The starting design is an antibody Fv whose heavy and light chains sit across a helical stretch and the neighbouring strands of a DUF1330 domain-containing protein from Pseudomonadota.

Starting design: VH: QVQLQQSGAELVKPGASVKLSCKASGYFFSYSRVNWVRQRPEQGLEWIGWIFSAFGATQYNEKFKGKATLTTDTSSSTAYMQLSRLTSEDSAVYFCARLDGFQNKAYWGQGTLVTVSA VL: DIVMTQSPATLSVTPGDRVSLSCRASQSISDYLHWYQQKSHESPRLLIKYASTRLSGIPSRFSGSGSGSDFTLSINSVEPEDVGVYYCQNIQSSNSTFGAGTKLELK

Target: MTAYFLAFGTVRDPDKLAEYIDRSGPSVAAFGGEFVGVSDQTQVLAGVHAHPRTAMFTFPDAATCRAWFESPMYHELEGLREAAADFVFLVFDV

Co-folded model of the target and the binder:
Amino acid sequence: MTAYFLAFGTVRDPDKLAEYIDRSGPSVAAFGGEFVGVSDQTQVLAGVHAHPRTAMFTFPDAATCRAWFESPMYHELEGLREAAADFVFLVFDV
Amino acid sequence: QVQLQQSGAELVKPGASVKLSCKASGYFFSYSRVNWVRQRPEQGLEWIGWIFSAFGATQYNEKFKGKATLTTDTSSSTAYMQLSRLTSEDSAVYFCARLDGFQNKAYWGQGTLVTVSA
Amino acid sequence: DIVMTQSPATLSVTPGDRVSLSCRASQSISDYLHWYQQKSHESPRLLIKYASTRLSGIPSRFSGSGSGSDFTLSINSVEPEDVGVYYCQNIQSSNSTFGAGTKLELK
Repeated sequence: MTAYFLAFGTVRDPDKLAEYIDRSGPSVAAFGGEFVGVSDQTQVLAGVHAHPRTAMFTFPDAATCRAWFESPMYHELEGLREAAADFVFLVFDV
Repeated sequence: QVQLQQSGAELVKPGASVKLSCKASGYFFSYSRVNWVRQRPEQGLEWIGWIFSAFGATQYNEKFKGKATLTTDTSSSTAYMQLSRLTSEDSAVYFCARLDGFQNKAYWGQGTLVTVSA
Repeated sequence: DIVMTQSPATLSVTPGDRVSLSCRASQSISDYLHWYQQKSHESPRLLIKYASTRLSGIPSRFSGSGSGSDFTLSINSVEPEDVGVYYCQNIQSSNSTFGAGTKLELK
């Protein structure tokens, strides 16, 4: 029914991050993804986690999110993404 | 509704400084860059610089280094531009603008008229 | 600085015409180009980002093409409300620059 996509990141280059967001946004929308929110002040309440940035999107389901991630439209941005930040991406159905 | 509300018109003398504001209403202020653009009378557009408040990062058009200083106040969702040592050549409308890449939308303030007159 | 040259300076058209506005960069800027529309007494409006990507809410009659140093904004069927000045902007460098604009007017 609905999947949540989480991006945890440590930003290396804010200018490239802005470009990455601007270029990737249309690809997320093309796969039915919707922006939920973002913070650069992620707080760890228990356990170990180091990334200050958390962004959240919804997708119709996890399979659709994987299709977006593997799409040529998004995949060509991989180099830009890696230059912008160190990311961990997670998706799960609910 | 997402809006950018700019401060009111300024009439100032040569050599003065002015601080312009651009207040965002809505959620997105800290998560994108705010750009500043000027338009002198009967002329085109000039890019001044941008500020990305979440990281304190800025970039300026070389022409405006030393002239413009960009800052933000995250708690009030307001971007500021201070213009120093104004001359008549700085008389213009100054716009703030933001591109929201997550939603593929752009937002513009209404512009602030700065008139530098002796 | 990279100089952005727009042509023609003024374009007079009839509603329904297909028109093309040219923007040329003095050196390659890949696809780092934005297109804007500015109507009289209004703030600019971003139409196209990165040479060819249309912003949400921009009518489909607007399209952008080109890469490197030669770019085109196309309007495939001009509407009366499309009158205004169209600017291109190089966004690749720290000294981003706008073209001088093309004024679109009705005959």

Residues are numbered sequentially along each chain. The heavy chain covers target P14, D15 and A18 on the helical stretch and reaches F35, V38 and F57 on the strands. The light chain meets the charged target residues E19, D22 and R23. All structures and binding effects here are computed, and only experiments could confirm them. Each variant is compared with the parent sequence, the best design so far.

## Light Y50→R

Would you expect light Y50→R to help this binder engage the target?

Prediction: No, it should hinder engagement severely. This CDR-L2 tyrosine rests against target E19, D22 and R23, and with arginine no reliable pose emerges. A positive charge might seem suited to the two acids, but it also approaches target R23 and replaces a broad ring.

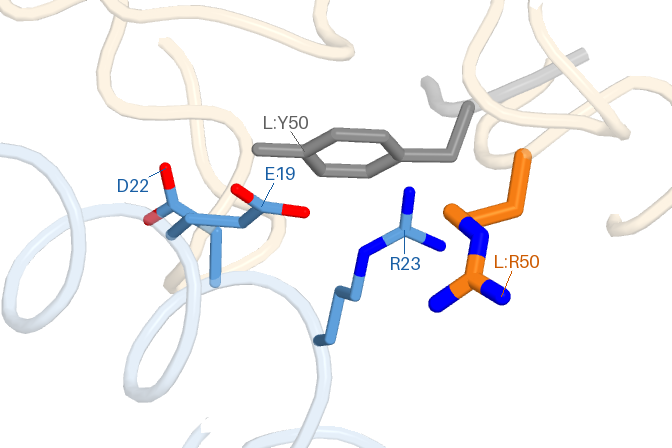
Light Y50→R overlaid on the parent's pose, with the old side chain gray, the new one orange, and target E19, D22 and R23 blue. The close-ups each come from a single predicted structure, whose polar contacts are dashed; a bond that most other predictions lack is treated as absent in the text.

## Light Y50→E

How does light Y50→E look for binding?

Prediction: Poor; modelled binding deteriorates sharply, and the binder again cannot be placed with confidence. Glutamate could pair with target R23 but would face E19 and D22. Since both charges fail, losing the ring may be the shared problem.

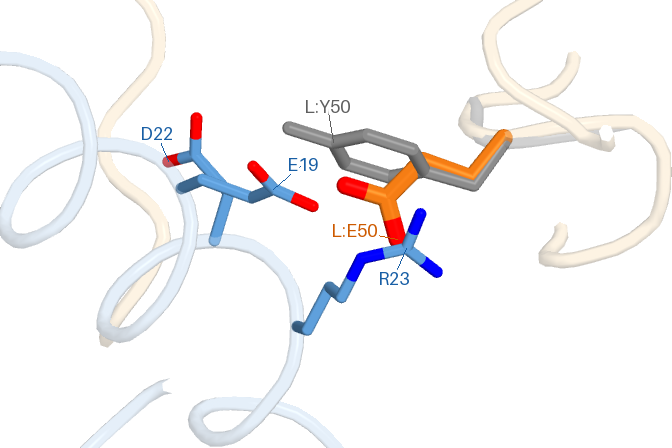
Light Y50→E overlaid on the parent's pose beside target E19, D22 and R23.

## Heavy Q103→R

Consider heavy Q103→R. Does it raise, lower, or preserve binding?

Prediction: It raises expected binding. The CDR-H3 glutamine has no lasting contact, whereas arginine lies against target F35. Its long side chain and flat guanidinium group suit an aromatic surface, which plausibly explains the gain. Heavy R103 joins the parent sequence.

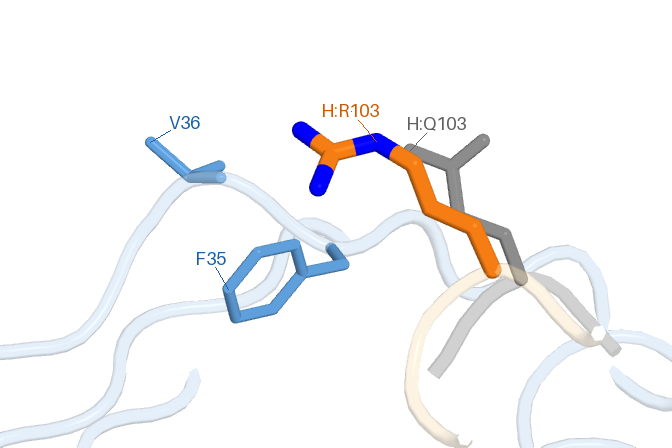
Heavy Q103→R with target F35 and V36.

## Heavy G101→Y

Would you expect heavy G101→Y to aid engagement?

Prediction: No, it should be a major hindrance. This CDR-H3 glycine just grazes target I21, D22 and G25, and the tyrosine variant finds no dependable pose. There is probably too little room between loop and helix for a large ring.

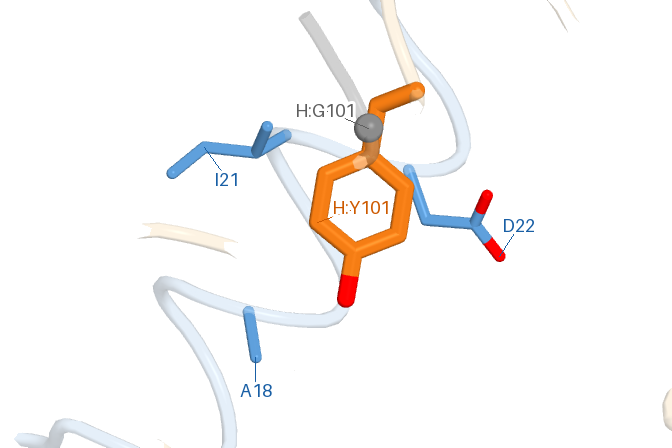
Heavy G101→Y with target A18, I21 and D22.

## Heavy G56→D

How does heavy G56→D look for binding?

Prediction: Promising: computed binding improves. Neither residue at this CDR-H2 position keeps in touch with the target, so the contacts do not explain the gain. Heavy D56 is carried forward alongside R103.

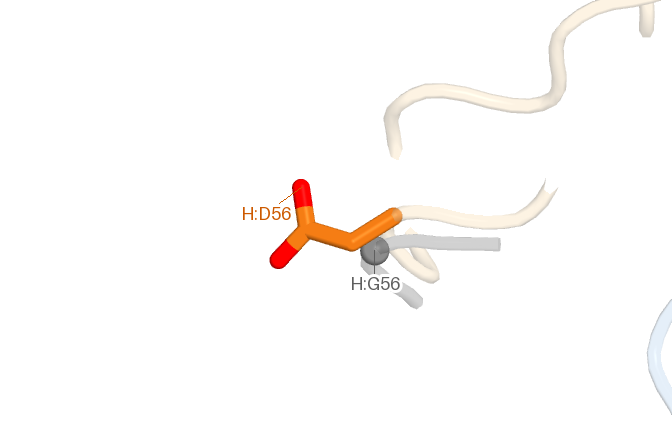
Heavy G56→D, with no target residue near enough to draw.

## Heavy Y31→L

Consider heavy Y31→L. Does it raise, lower, or preserve binding?

Prediction: It roughly preserves modelled binding. The CDR-H1 tyrosine touches target V38 and S39, while leucine keeps only V38. A hydrophobic contact with the valine appears to serve about as well as the whole ring. The parent sequence keeps tyrosine.

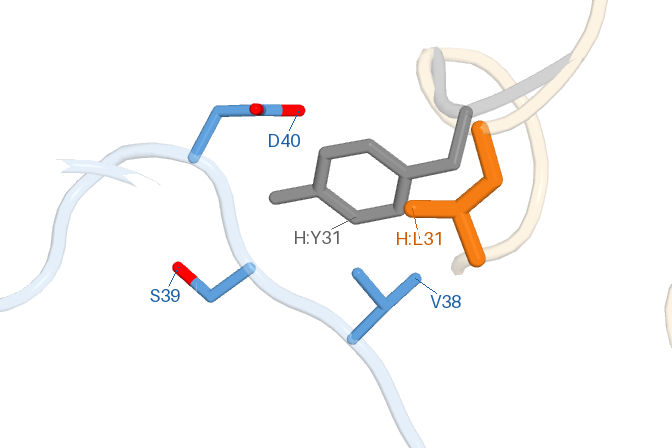
Heavy Y31→L with target V38, S39 and D40.

## Heavy N104→V

Would you expect heavy N104→V to help the binder?

Prediction: No, it should weaken engagement greatly. The CDR-H3 asparagine brushes target P26, and valine brushes G25 instead. Such faint contacts hardly account for the loss; the branched, nonpolar valine may disturb the loop's shape.

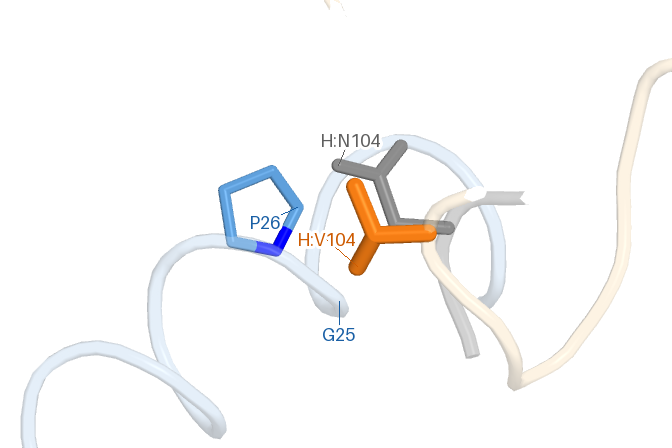
Heavy N104→V with target G25 and P26.

## Light Y32→W

How does light Y32→W look for binding?

Prediction: Poor; expected binding declines. The CDR-L1 tyrosine both leans on target E19 and hydrogen-bonds to it. Tryptophan keeps the packing but loses the bond, suggesting that a well-placed hydroxyl is worth more here than a larger ring.

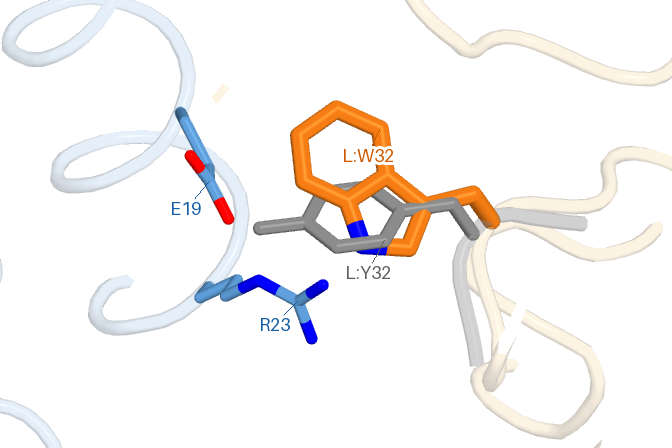
Light Y32→W with target E19 and R23.

## Heavy F55→Y, L99→Y and F102→S

Consider heavy F55→Y, L99→Y and F102→S together. Do they raise, lower, or preserve binding?

Prediction: They lower computed binding steeply. In CDR-H2, heavy Y55 retains the contacts with target V11, P14, L17 and D40, and adds hydrogen bonds to D40 and R53. In CDR-H3, heavy Y99 loses leucine's contact with target D22. Heavy F102 nestles among target I21, F35, V38 and F57, but serine reaches only F35. The lost packing probably outweighs the new bonds, though no single substitution can be blamed.

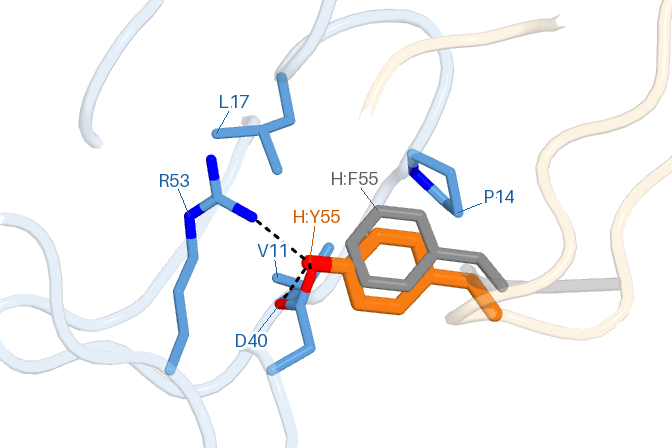
Heavy F55→Y with target V11, P14, L17, D40 and R53.

## Heavy G101→P

Would you expect heavy G101→P to help engage the target?

Prediction: No, it should hinder engagement. Proline presses on target I21 and D22, which glycine only skims, and heavy F102 gains contact with target G25. However, heavy R103 leaves target F35. Proline restricts the backbone and lacks an amide hydrogen, so this result and the tyrosine variant both suggest that the loop needs a small, flexible residue here.

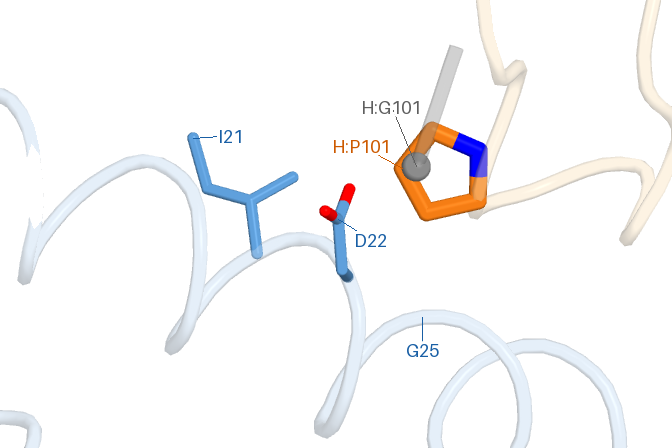
Heavy G101→P with target I21, D22 and G25.

## Heavy Y31→F and A54→L, light D31→L

How do heavy Y31→F, heavy A54→L and light D31→L look for binding?

Prediction: Very poor; modelled binding falls a long way. Heavy F31 keeps target V38 but not S39. Heavy L54 presses against target D40, which alanine scarcely reaches, while heavy F55 loses its own contact there. Light L31 still touches target R23 but cannot form aspartate's salt bridge. Placing leucines against charged residues is a plausible cost, although the effects are not separated.

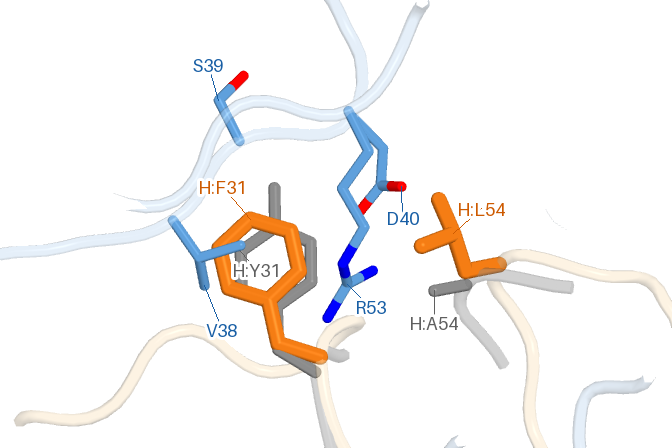
Heavy Y31→F and A54→L with target V38, S39, D40 and R53.

## Heavy R33→F and F102→I, light Y32→K

Consider heavy R33→F, heavy F102→I and light Y32→K. Does binding rise, fall, or hold?

Prediction: Expected binding falls drastically, with no trustworthy pose. In the parent sequence, heavy R33 forms a salt bridge with target D15 and touches A18, heavy F102 covers the hydrophobic patch, and light Y32 hydrogen-bonds to target E19. The variant removes the charge, ring and hydroxyl behind these interactions, and any of those losses could matter.

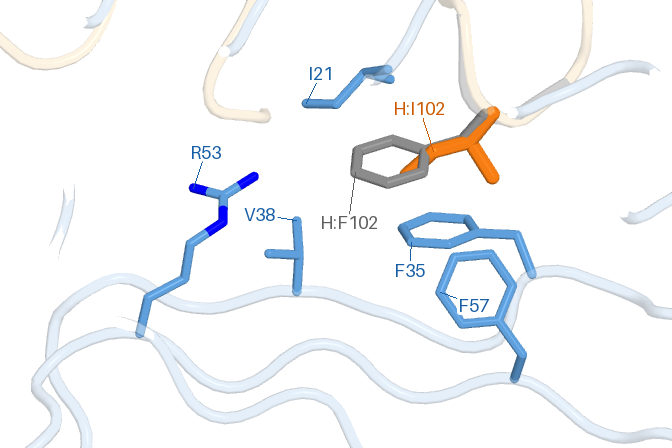
Heavy F102→I overlaid on the parent's pose beside target I21, F35, V38, R53 and F57.

## Heavy F28→T and Y31→I, light Y50→F

Would you expect heavy F28→T, heavy Y31→I and light Y50→F to aid engagement?

Prediction: Yes, they should help. Heavy position 28 in CDR-H1 has no stable contact before or after. Heavy I31 holds target V38 and lets go of S39. Light F50 covers target E19, D22 and R23 as tyrosine does, so that packing does not need the hydroxyl. These contacts do not reveal which substitution brings the gain. All three enter the parent sequence.

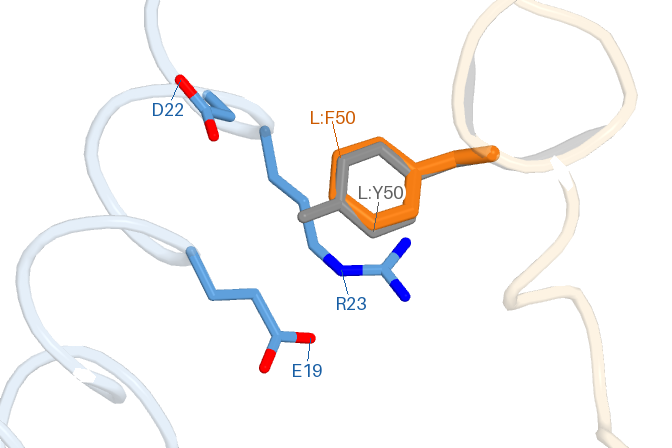
Light Y50→F with target E19, D22 and R23.

## Heavy R103→S, light Y32→S and F50→Y

How do heavy R103→S, light Y32→S and light F50→Y look for binding?

Prediction: Poor; computed binding deteriorates. Heavy S103 gives up target F35, and neighbouring heavy F102 loses target V38. Light S32 forfeits both the packing and the hydrogen bond with target E19, merely grazing R23. Light Y50 keeps phenylalanine's contacts, so the short serines seem the likelier cause, though neither is tested alone.

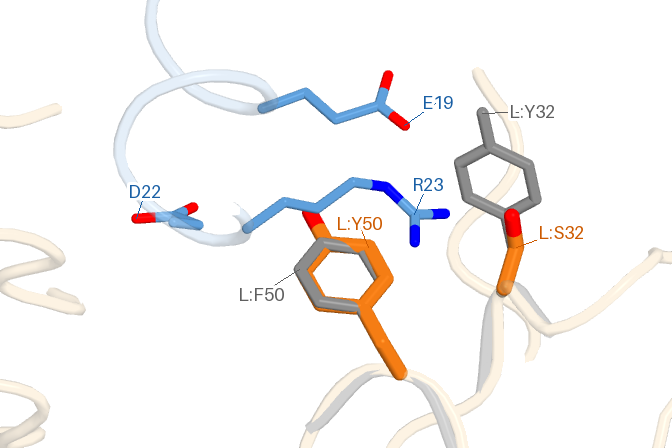
Light F50→Y and Y32→S with target E19, D22 and R23.

## Heavy A106→D

Consider heavy A106→D. Does it raise, lower, or preserve binding?

Prediction: It lowers expected binding severely and leaves the pose uncertain. The alanine makes no consistent target contact, so the interface offers no direct explanation. A charge near the base of CDR-H3 might alter how the loop is supported.

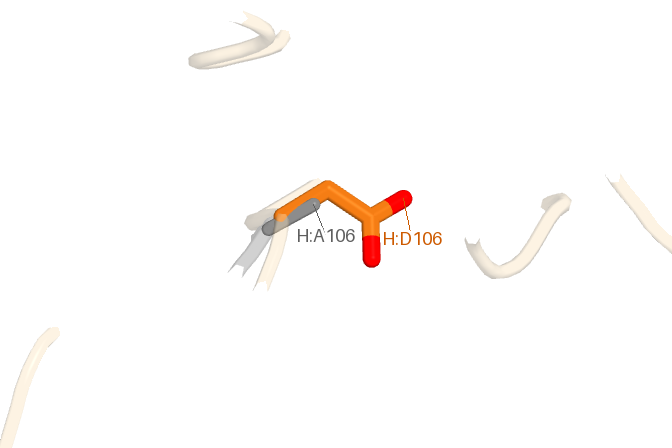
Heavy A106→D overlaid on the parent's pose, with no target residue near enough to draw.

## Light F50→Q

Would you expect light F50→Q to help this binder engage the target?

Prediction: No, it should hinder engagement greatly. Where phenylalanine spans target E19, D22 and R23, glutamine only brushes E19. The binder shifts, and light T53 loses contact with target P26. A neutral polar residue thus fails as both charged ones do, pointing to a need for the ring.

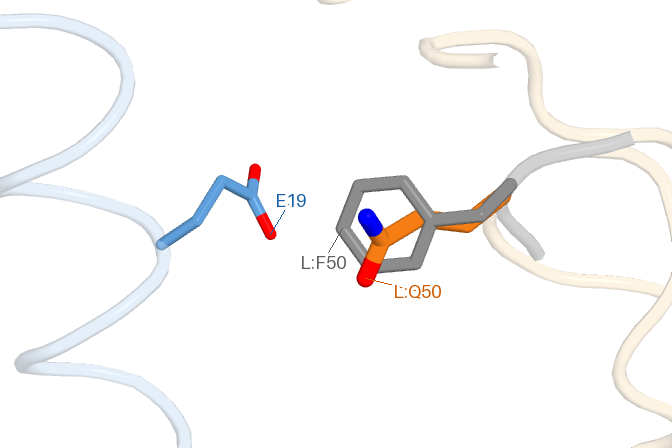
Light F50→Q beside target E19, with the parent overlaid on the variant's pose.

## The resulting design

The best design carries heavy F28→T, Y31→I, G56→D and Q103→R, plus light Y50→F. It is predicted to bind far better than the starting design, with a confidently modelled interface.

Final design: VH: QVQLQQSGAELVKPGASVKLSCKASGYTFSISRVNWVRQRPEQGLEWIGWIFSAFDATQYNEKFKGKATLTTDTSSSTAYMQLSRLTSEDSAVYFCARLDGFRNKAYWGQGTLVTVSA VL: DIVMTQSPATLSVTPGDRVSLSCRASQSISDYLHWYQQKSHESPRLLIKFASTRLSGIPSRFSGSGSGSDFTLSINSVEPEDVGVYYCQNIQSSNSTFGAGTKLELK

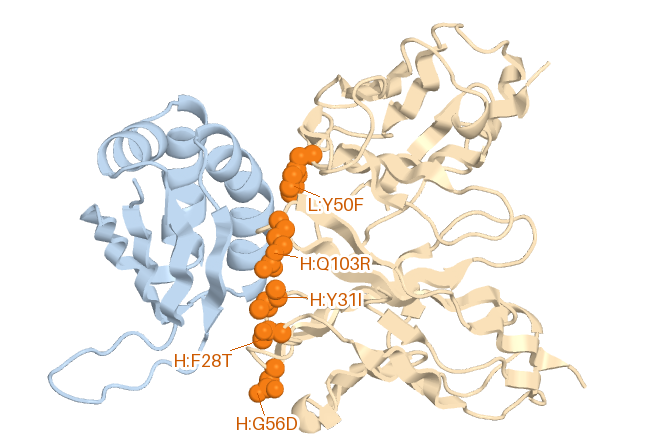
The whole final complex, with the target pale blue, the binder pale orange, and side chains that differ from the start as orange spheres.

## What this target wants

The predictions favor aromatic cover for the target's hydrophobic surfaces: heavy F102 against target I21, F35, V38 and F57, and heavy F55 against target V11, P14 and L17. A long arginine at heavy 103 adds contact with target F35. Heavy 31 is more forgiving, with tyrosine, leucine or isoleucine able to meet target V38.

Along the charged helical face, they favor a phenylalanine or tyrosine ring at light 50, with specific polar partners nearby: light Y32 for target E19, light D31 for target R23, and heavy R33 for target D15. They also favor glycine at heavy 101, whose backbone hydrogen-bonds to target D22 in the final model. The case for the two salt bridges and for heavy F55 and F102 is less direct, since these residues change only in combinations.

The predictions argue against charged or flexible polar residues at light 50, bulk or rigidity at heavy 101, and losing the hydrogen bond from light Y32. Positions with little or no target contact deserve care too: on the heavy chain, the models prefer aspartate to glycine at 56, asparagine to valine at 104, and alanine to aspartate at 106.